# Shaping a nanobody against a DUF1801 protein

The target was a DUF1801 domain-containing protein from Pseudomonadota: MTAPGVDALLRSVADGKLRQDCYFLVKLMQNVVGEPARVCGDSVLGFGSRPGRAAGAEGDFRLGFAPRRNEITLYLGGGLEGLETIVARLGKYRAGKACLHLKGLDGINPTVLQQLLVEANARARAG

The starting binder was a 113-residue nanobody: DVQLVESGGGLVQPGGSLRLSCAASESAVRSHYLAWYRQGPGEQRELVAVIYIDGRTLYADSVKGRFTISRDNAKNMVYLLMSNLRPEDTAVYYCNRLGDEPWGQGTQVTVSS

Backbone model:
Amino acid sequence: MTAPGVDALLRSVADGKLRQDCYFLVKLMQNVVGEPARVCGDSVLGFGSRPGRAAGAEGDFRLGFAPRRNEITLYLGGGLEGLETIVARLGKYRAGKACLHLKGLDGINPTVLQQLLVEANARARAG
Amino acid sequence: DVQLVESGGGLVQPGGSLRLSCAASESAVRSHYLAWYRQGPGEQRELVAVIYIDGRTLYADSVKGRFTISRDNAKNMVYLLMSNLRPEDTAVYYCNRLGDEPWGQGTQVTVSS
């Protein structure tokens, strides 16, 4: 279930290791949200939609990520508030205001990542 | 057609070892990743180990150092070698492509004293 724009964005990730992590994240987020990825803006892969948001509006997805040159930025639709205990167990990350920056998934606990995404998706659905 | 069939579960005492097997179709072996999940009684399935097509692996902290995921592409097999098993490892274990339906029947691992 990969739309052509999503596939093109994933193929454009030059670093093969990071690209493989992106394929993993697409599948994991699709599984958690129950909806396929779509391209939001220029470089964000978004999953799901939030109540009361216009289609395509900034932050209308419940979960998303963007591949960067040497990292992946995770976007959690409801922000990080309330998720601190889960995030603390995630592994290697750098927190932004409403996002998490990962150098790839090698330093990430996949069980905690899944738990984080499940909870973040649930919170974004409620809001 | 993607088929993943789990086997190798059983009853084992704490500290014991088991090797789970996942017979995969040729197309499943060529996936970017394959994973082992487990589901304990009354729990949601949790992701415990991942192997990428390039050979990299990821593990949940609860199993790191005790479980080893591996694969044999010539035989279309993925394995989970479980060592130093604990009662909390008791679960039905599934091999899957990160949540693809349908799930297999799984293989039961029971760790009890």

The site joined a helical face, where the target's aromatic Tyr23 and Phe24 lay among charged residues, to a loop and helix running from Leu105 to Gln114. The nanobody met it with all three binding loops (CDRs) and some framework. Binder Tyr33, Val50, Tyr52 and Leu98 gathered around target Phe24, while binder Arg56 and Asp100 formed salt bridges.

All structures and outcomes here were computed, not measured. Numbering is sequential along each chain and follows no antibody scheme.

## 1. D54S and L58Y

With D54S and L58Y in place, the binder was predicted to fall far short of the starting design. In CDR2, Asp54 had grazed target Gln20, while Leu58 had rested against target Leu105, Asp106 and Pro110. Tyrosine may have been too bulky there, but the variant gave no reliable pose to inspect.

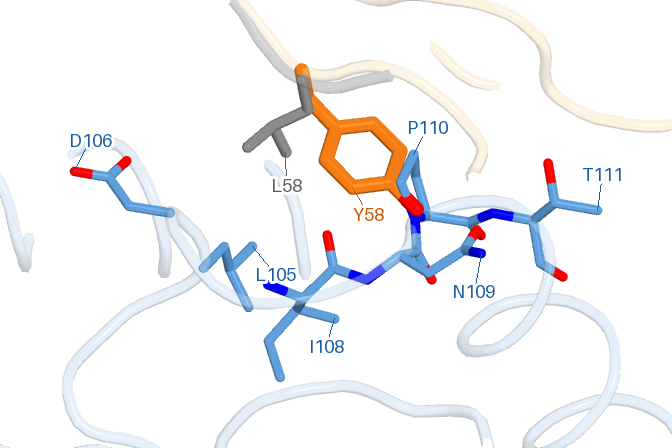
L58Y overlaid on the earlier pose, with the old side chain gray, the new one orange, and target residues including Leu105, Asp106 and Pro110 blue. In every panel, a dashed line is a polar contact in that particular model; the description keeps to bonds found in a majority of the models.

## 2. Y52S and L98Q

Y52S and L98Q seemed, in the model, highly unfavorable to binding. Tyr52 in CDR2 and Leu98 in CDR3 had both touched target Phe24. The variant could not be placed with confidence, perhaps because polar replacements offered that ring less hydrophobic cover.

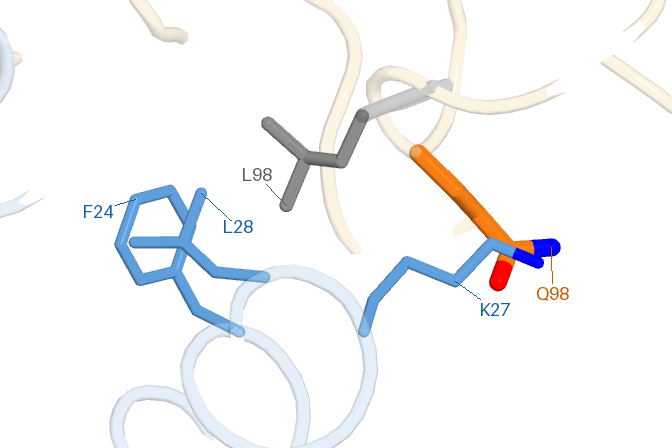
L98Q overlaid on the earlier pose, beside target Phe24, Lys27 and Leu28.

## 3. Y59E and D100Y

Y59E and D100Y were predicted to weaken binding greatly. Tyr59 in CDR2 had only brushed target Asn109 and Pro110, but Asp100 in CDR3 had formed a salt bridge with target Lys27. Losing that charge pair was a plausible cause, although the new geometry was uncertain.

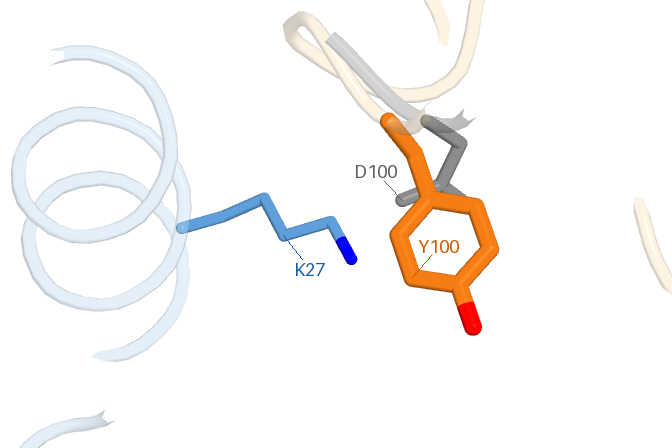
D100Y overlaid on the earlier pose, beside target Lys27.

## 4. I53R and Y59F

Introducing I53R and Y59F brought a steep decline in predicted binding. Both CDR2 positions had been peripheral, Ile53 near target Gln20 and Tyr59 near target Asn109 and Pro110. No dependable pose emerged, and such faint contacts did not explain the loss.

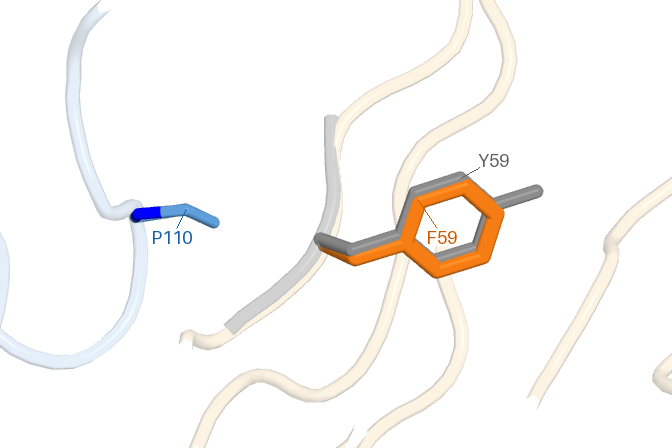
Y59F overlaid on the earlier pose, beside target Pro110.

## 5. H32Y and D100K

Put simply, H32Y and D100K made the modelled binder stick far less tightly. His32 in CDR1 had hydrogen-bonded to target Gln20 and leaned on target Tyr23. Lysine at binder position 100 reversed the charge facing target Lys27, suggesting repulsion, though the complex was too uncertain to show it.

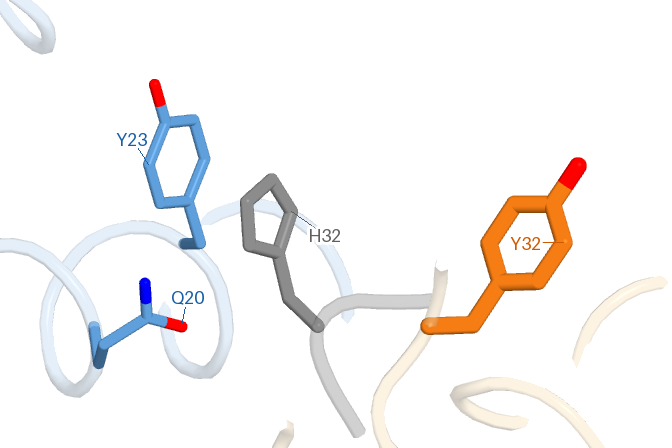
H32Y overlaid on the earlier pose, beside target Gln20 and Tyr23.

## 6. H32N and L98F

For predicted binding, H32N with L98F was severely detrimental. The pair altered binder His32, beside target Gln20 and Tyr23, and binder Leu98, against target Phe24 and Lys27. No trustworthy pose resulted. Phenylalanine kept leucine's hydrophobicity, so any problem at position 98 may have been one of shape.

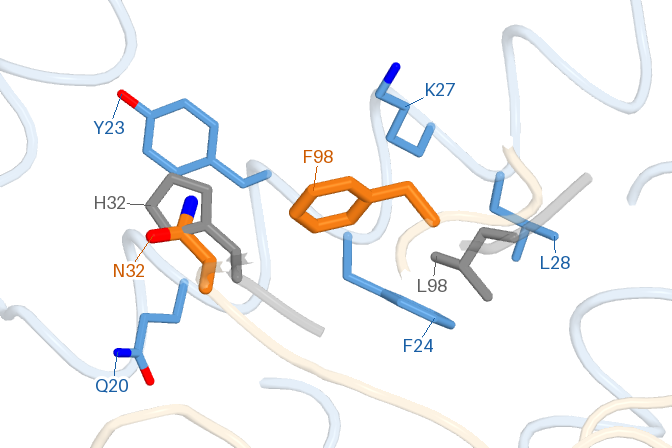
L98F and H32N beside target Gln20, Tyr23, Phe24 and Lys27.

## 7. G99K and D100S

With G99K and D100S, the binder was predicted to underperform the starting design badly, and its placement was unclear. Gly99 in CDR3 had scarcely reached target Asn31. Together the changes added a positive charge and removed the salt bridge to target Lys27, probably a poor match for that lysine.

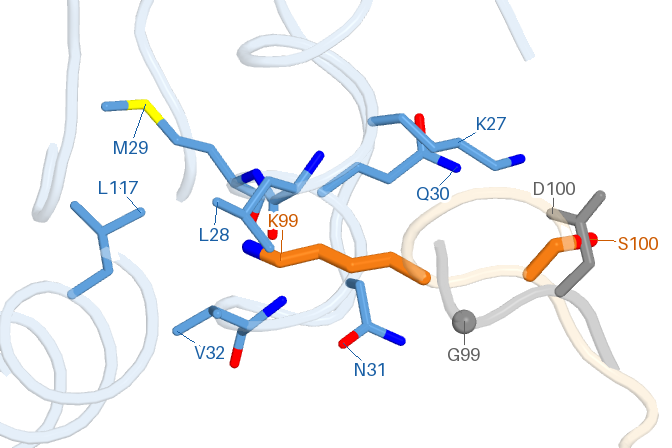
G99K and D100S overlaid on the earlier pose, near target Lys27, Gln30 and Asn31.

## 8. L58Q and R97K

L58Q and R97K appeared strongly unfavorable to computed binding, leaving no credible pose. Glutamine put a polar amide where binder Leu58 had met target Leu105 and Pro110, possibly spoiling nonpolar packing. Arg97 in CDR3 had hardly touched target Lys27, but its role could not be separated.

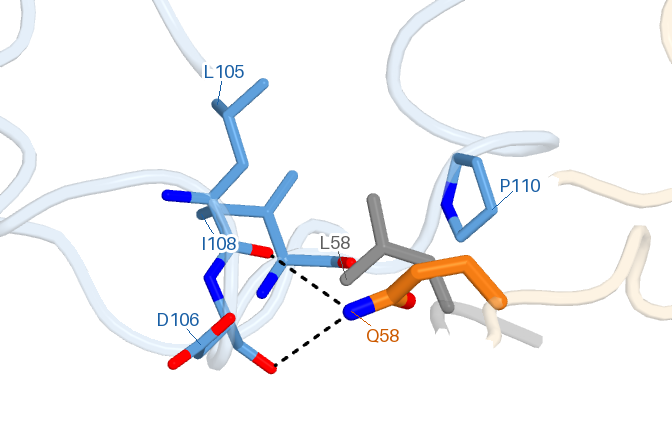
L58Q beside target Leu105, Asp106 and Pro110.

## 9. I53V and G99N

I53V and G99N were predicted to weaken binding, so the starting design still stood. Binder Ile53 and Gly99 had made only glancing contact with target Gln20 and Asn31, respectively. With the new pose uncertain, the contacts offered no explanation.

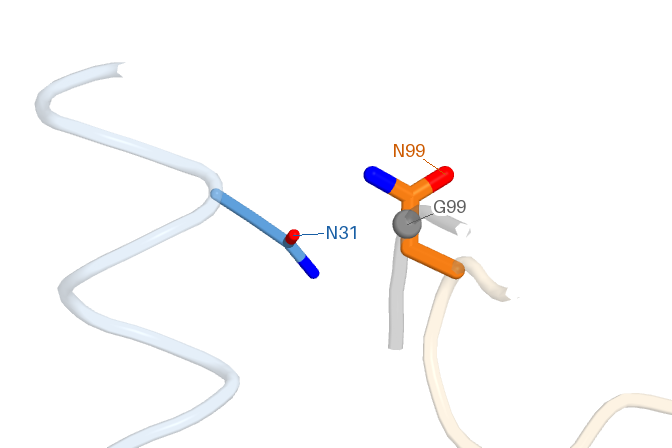
G99N beside target Asn31.

## 10. Y52F and G99P

Introducing Y52F and G99P improved predicted binding, and both were carried forward. Binder Phe52 stayed against target Phe24 but lacked the hydroxyl that had bonded to target Asp21. Binder Pro99 lay against target Lys27, Gln30 and Asn31, where glycine had offered little. That added surface, or a stiffer loop, may have helped, though neither change was tested alone.

Elsewhere, binder Leu47 gained a backbone hydrogen bond to target Gln114. Binder Asp61 lost its hydrogen bond to target Asn109, and binder Leu98 its packing against target Lys27.

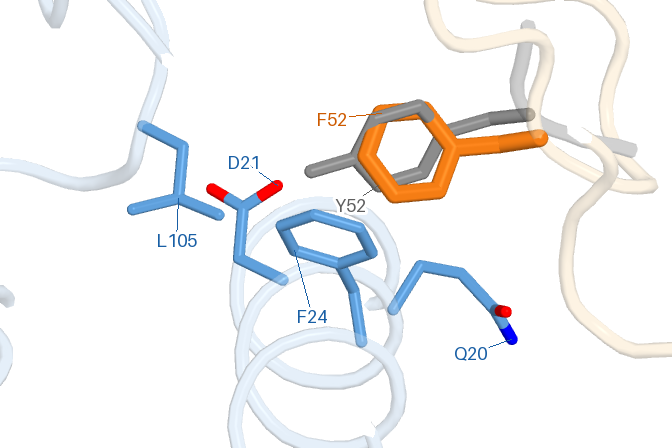
Y52F beside target Gln20, Asp21, Phe24 and Leu105.

## 11. H32Q and V50I

H32Q and V50I left the modelled binder sticking about as tightly as the best design so far, and were not kept. Binder Gln32 still met target Tyr23, and Ile50 in CDR2 still met target Phe24. A new backbone hydrogen bond from binder Arg45 to target Gln114 brought no evident advantage.

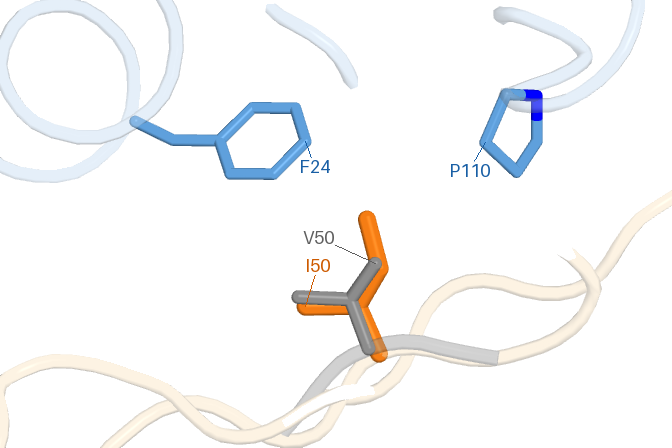
V50I beside target Phe24 and Pro110.

## 12. F52L and L98Y

For computed binding, F52L with L98Y was very damaging. Binder position 52 lost its ring against target Phe24, while position 98, by then against target Asn31, gained a bulky one. Lost aromatic packing or crowding could have been responsible, but no reliable structure distinguished them.

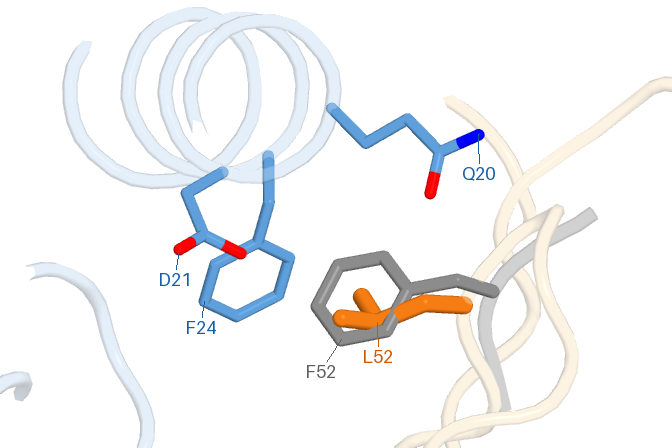
F52L beside target Gln20, Asp21 and Phe24.

## 13. L98S and P99N

With L98S and P99N, the binder was predicted to trail the best design so far by a wide margin. Between them, these CDR3 residues had covered target Lys27, Gln30 and Asn31. Small polar replacements may have weakened that packing or loosened the loop, and the pose was unresolved.

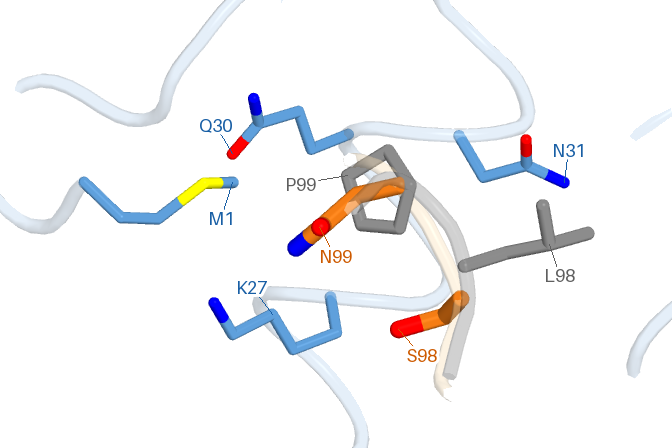
P99N and L98S overlaid on the earlier pose, near target Lys27, Gln30 and Asn31.

## 14. L58Y and P99T

L58Y and P99T seemed unfavorable to predicted binding, and the binder sat differently. Its residue 58 moved from target Leu105 and Pro110 to Phe24, Leu28 and Gln114. Its residue 99 left target Lys27, Gln30 and Asn31 for Gln20 and Tyr23. The new contacts apparently did not make up for the old arrangement.

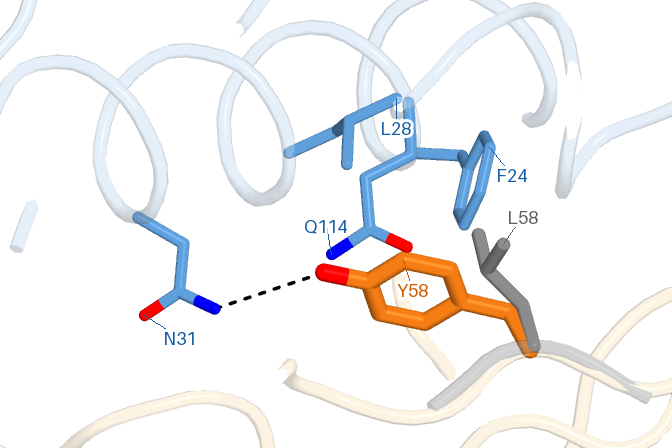
L58Y near target Phe24, Leu28, Asn31 and Gln114, with the old binder overlaid on the new pose.

## 15. Y33S and F52L

Y33S and F52L were predicted to weaken binding sharply, with no convincing pose. Tyr33 in CDR1 had pressed against target Phe24 and Lys27, and binder Phe52 against the same Phe24. Removing both rings probably stripped away much of the packing there.

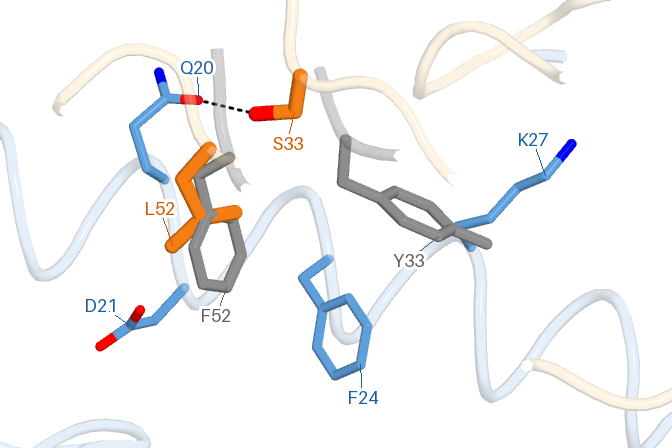
Y33S and F52L beside target Gln20, Asp21, Phe24 and Lys27.

## 16. H32N and P99L

Introducing H32N and P99L improved computed binding, and both were kept. Binder His32 had rested on target Tyr23, which Asn32 merely skimmed. Binder Leu99 exchanged proline's contacts for target Leu28 and Gln114. That glutamine also gained packing and a hydrogen bond with framework Tyr37, while losing its bond to binder Leu47.

The leucine pairing plausibly helped offset a new like-charge approach between binder Arg97 and target Lys27. H32N had also featured in the large loss of trial 6, a warning against judging one change from a pair.

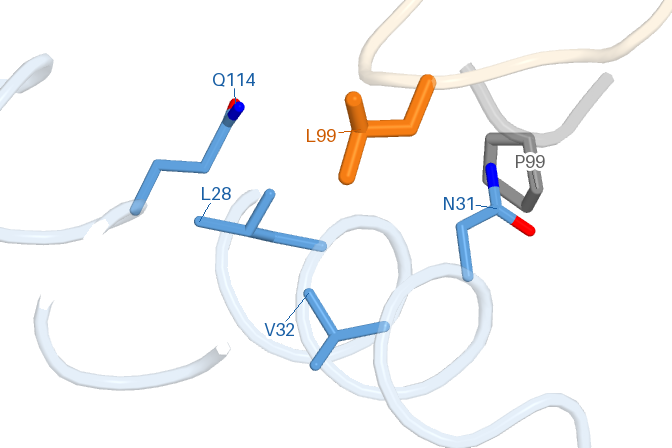
P99L near target Leu28, Asn31, Val32 and Gln114, with the old binder overlaid on the new pose.

## 17. F52Y and Y59R

F52Y and Y59R left the predicted grip about the same, and neither was retained. Binder Tyr52 regained its hydrogen bond to target Asp21, while binder Arg59 stayed at the fringe of target Pro110. The bond may only have repaid the cost of taking polar groups out of water.

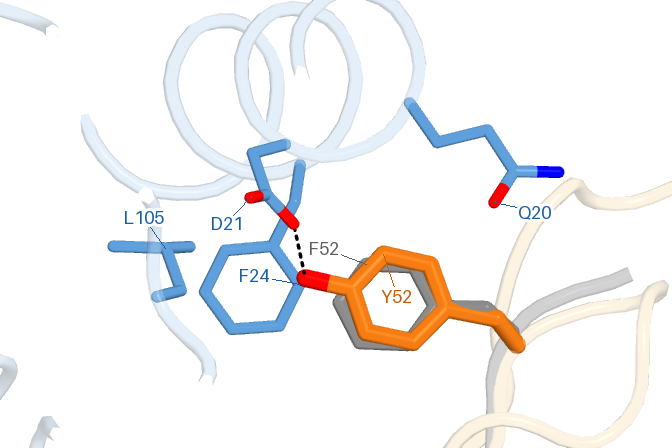
F52Y beside target Gln20, Asp21, Phe24 and Leu105.

## 18. Y33F and D54G

For predicted binding, Y33F with D54G was beneficial, and both were adopted. Binder Phe33 kept tyrosine's contacts with target Tyr23, Phe24 and Lys27, and binder position 54 still only grazed target Gln20.

Binder Arg56 traded a hydrogen bond to the backbone of target Lys17 for one to target Gln20, while nearing that lysine's positive charge. Binder Leu58 lost its packing against target Pro110. These mixed shifts did not clearly explain the gain.

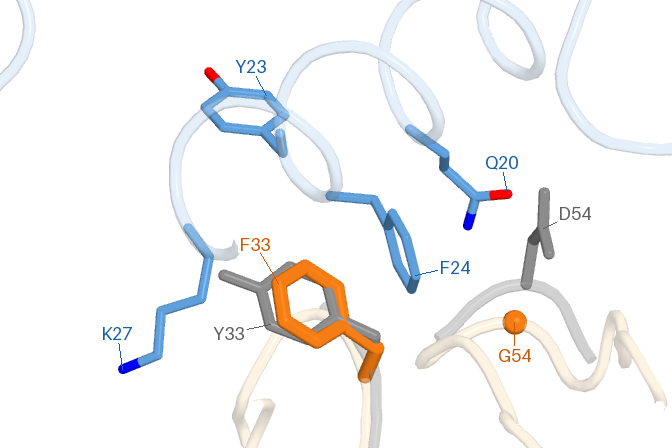
Y33F and D54G beside target Gln20, Tyr23, Phe24 and Lys27.

## What this target wants from a binder

The best design overall came from trial 18 and carried H32N, Y33F, Y52F, D54G and G99L: DVQLVESGGGLVQPGGSLRLSCAASESAVRSNFLAWYRQGPGEQRELVAVIFIGGRTLYADSVKGRFTISRDNAKNMVYLLMSNLRPEDTAVYYCNRLLDEPWGQGTQVTVSS

It was predicted to bind far better than the start, with a confidently modelled interface.

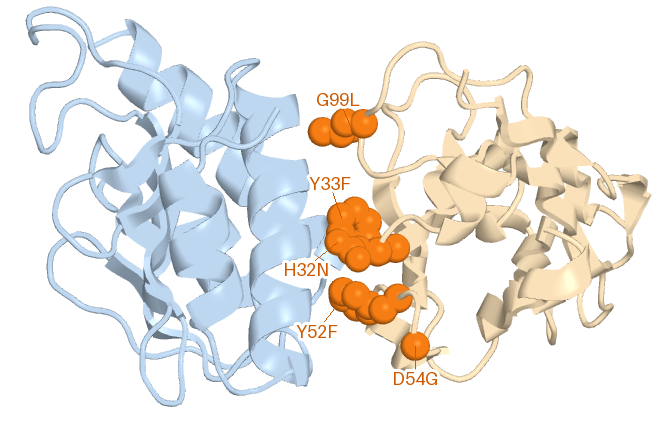
The final complex, with the target pale blue, the binder pale orange and side chains that differ from the start as orange spheres.

The predictions favored hydrophobic cover for target Phe24: aromatic rings at binder positions 33 and 52, apparently without need of hydroxyls, valine or isoleucine at 50, and leucine at 98. They also favored binder Leu58 against target Leu105, and a nonpolar residue at 99, with leucine reaching target Leu28 in the best design.

Around this core, binder Arg56 paired with target Asp21 and Asp106, and binder Asp100 with target Lys27. Framework Tyr37, Glu46, Leu47 and Asp61 met the target between Asn109 and Gln114, though they, like Arg56, were never varied.

The predictions disfavored designs that removed the ring at binder position 33 or 52, put polar or aromatic residues at 58 or 98, placed polar residues at 99, or gave up the negative charge at 100. Because every trial combined two changes, these preferences for single positions remained inferences.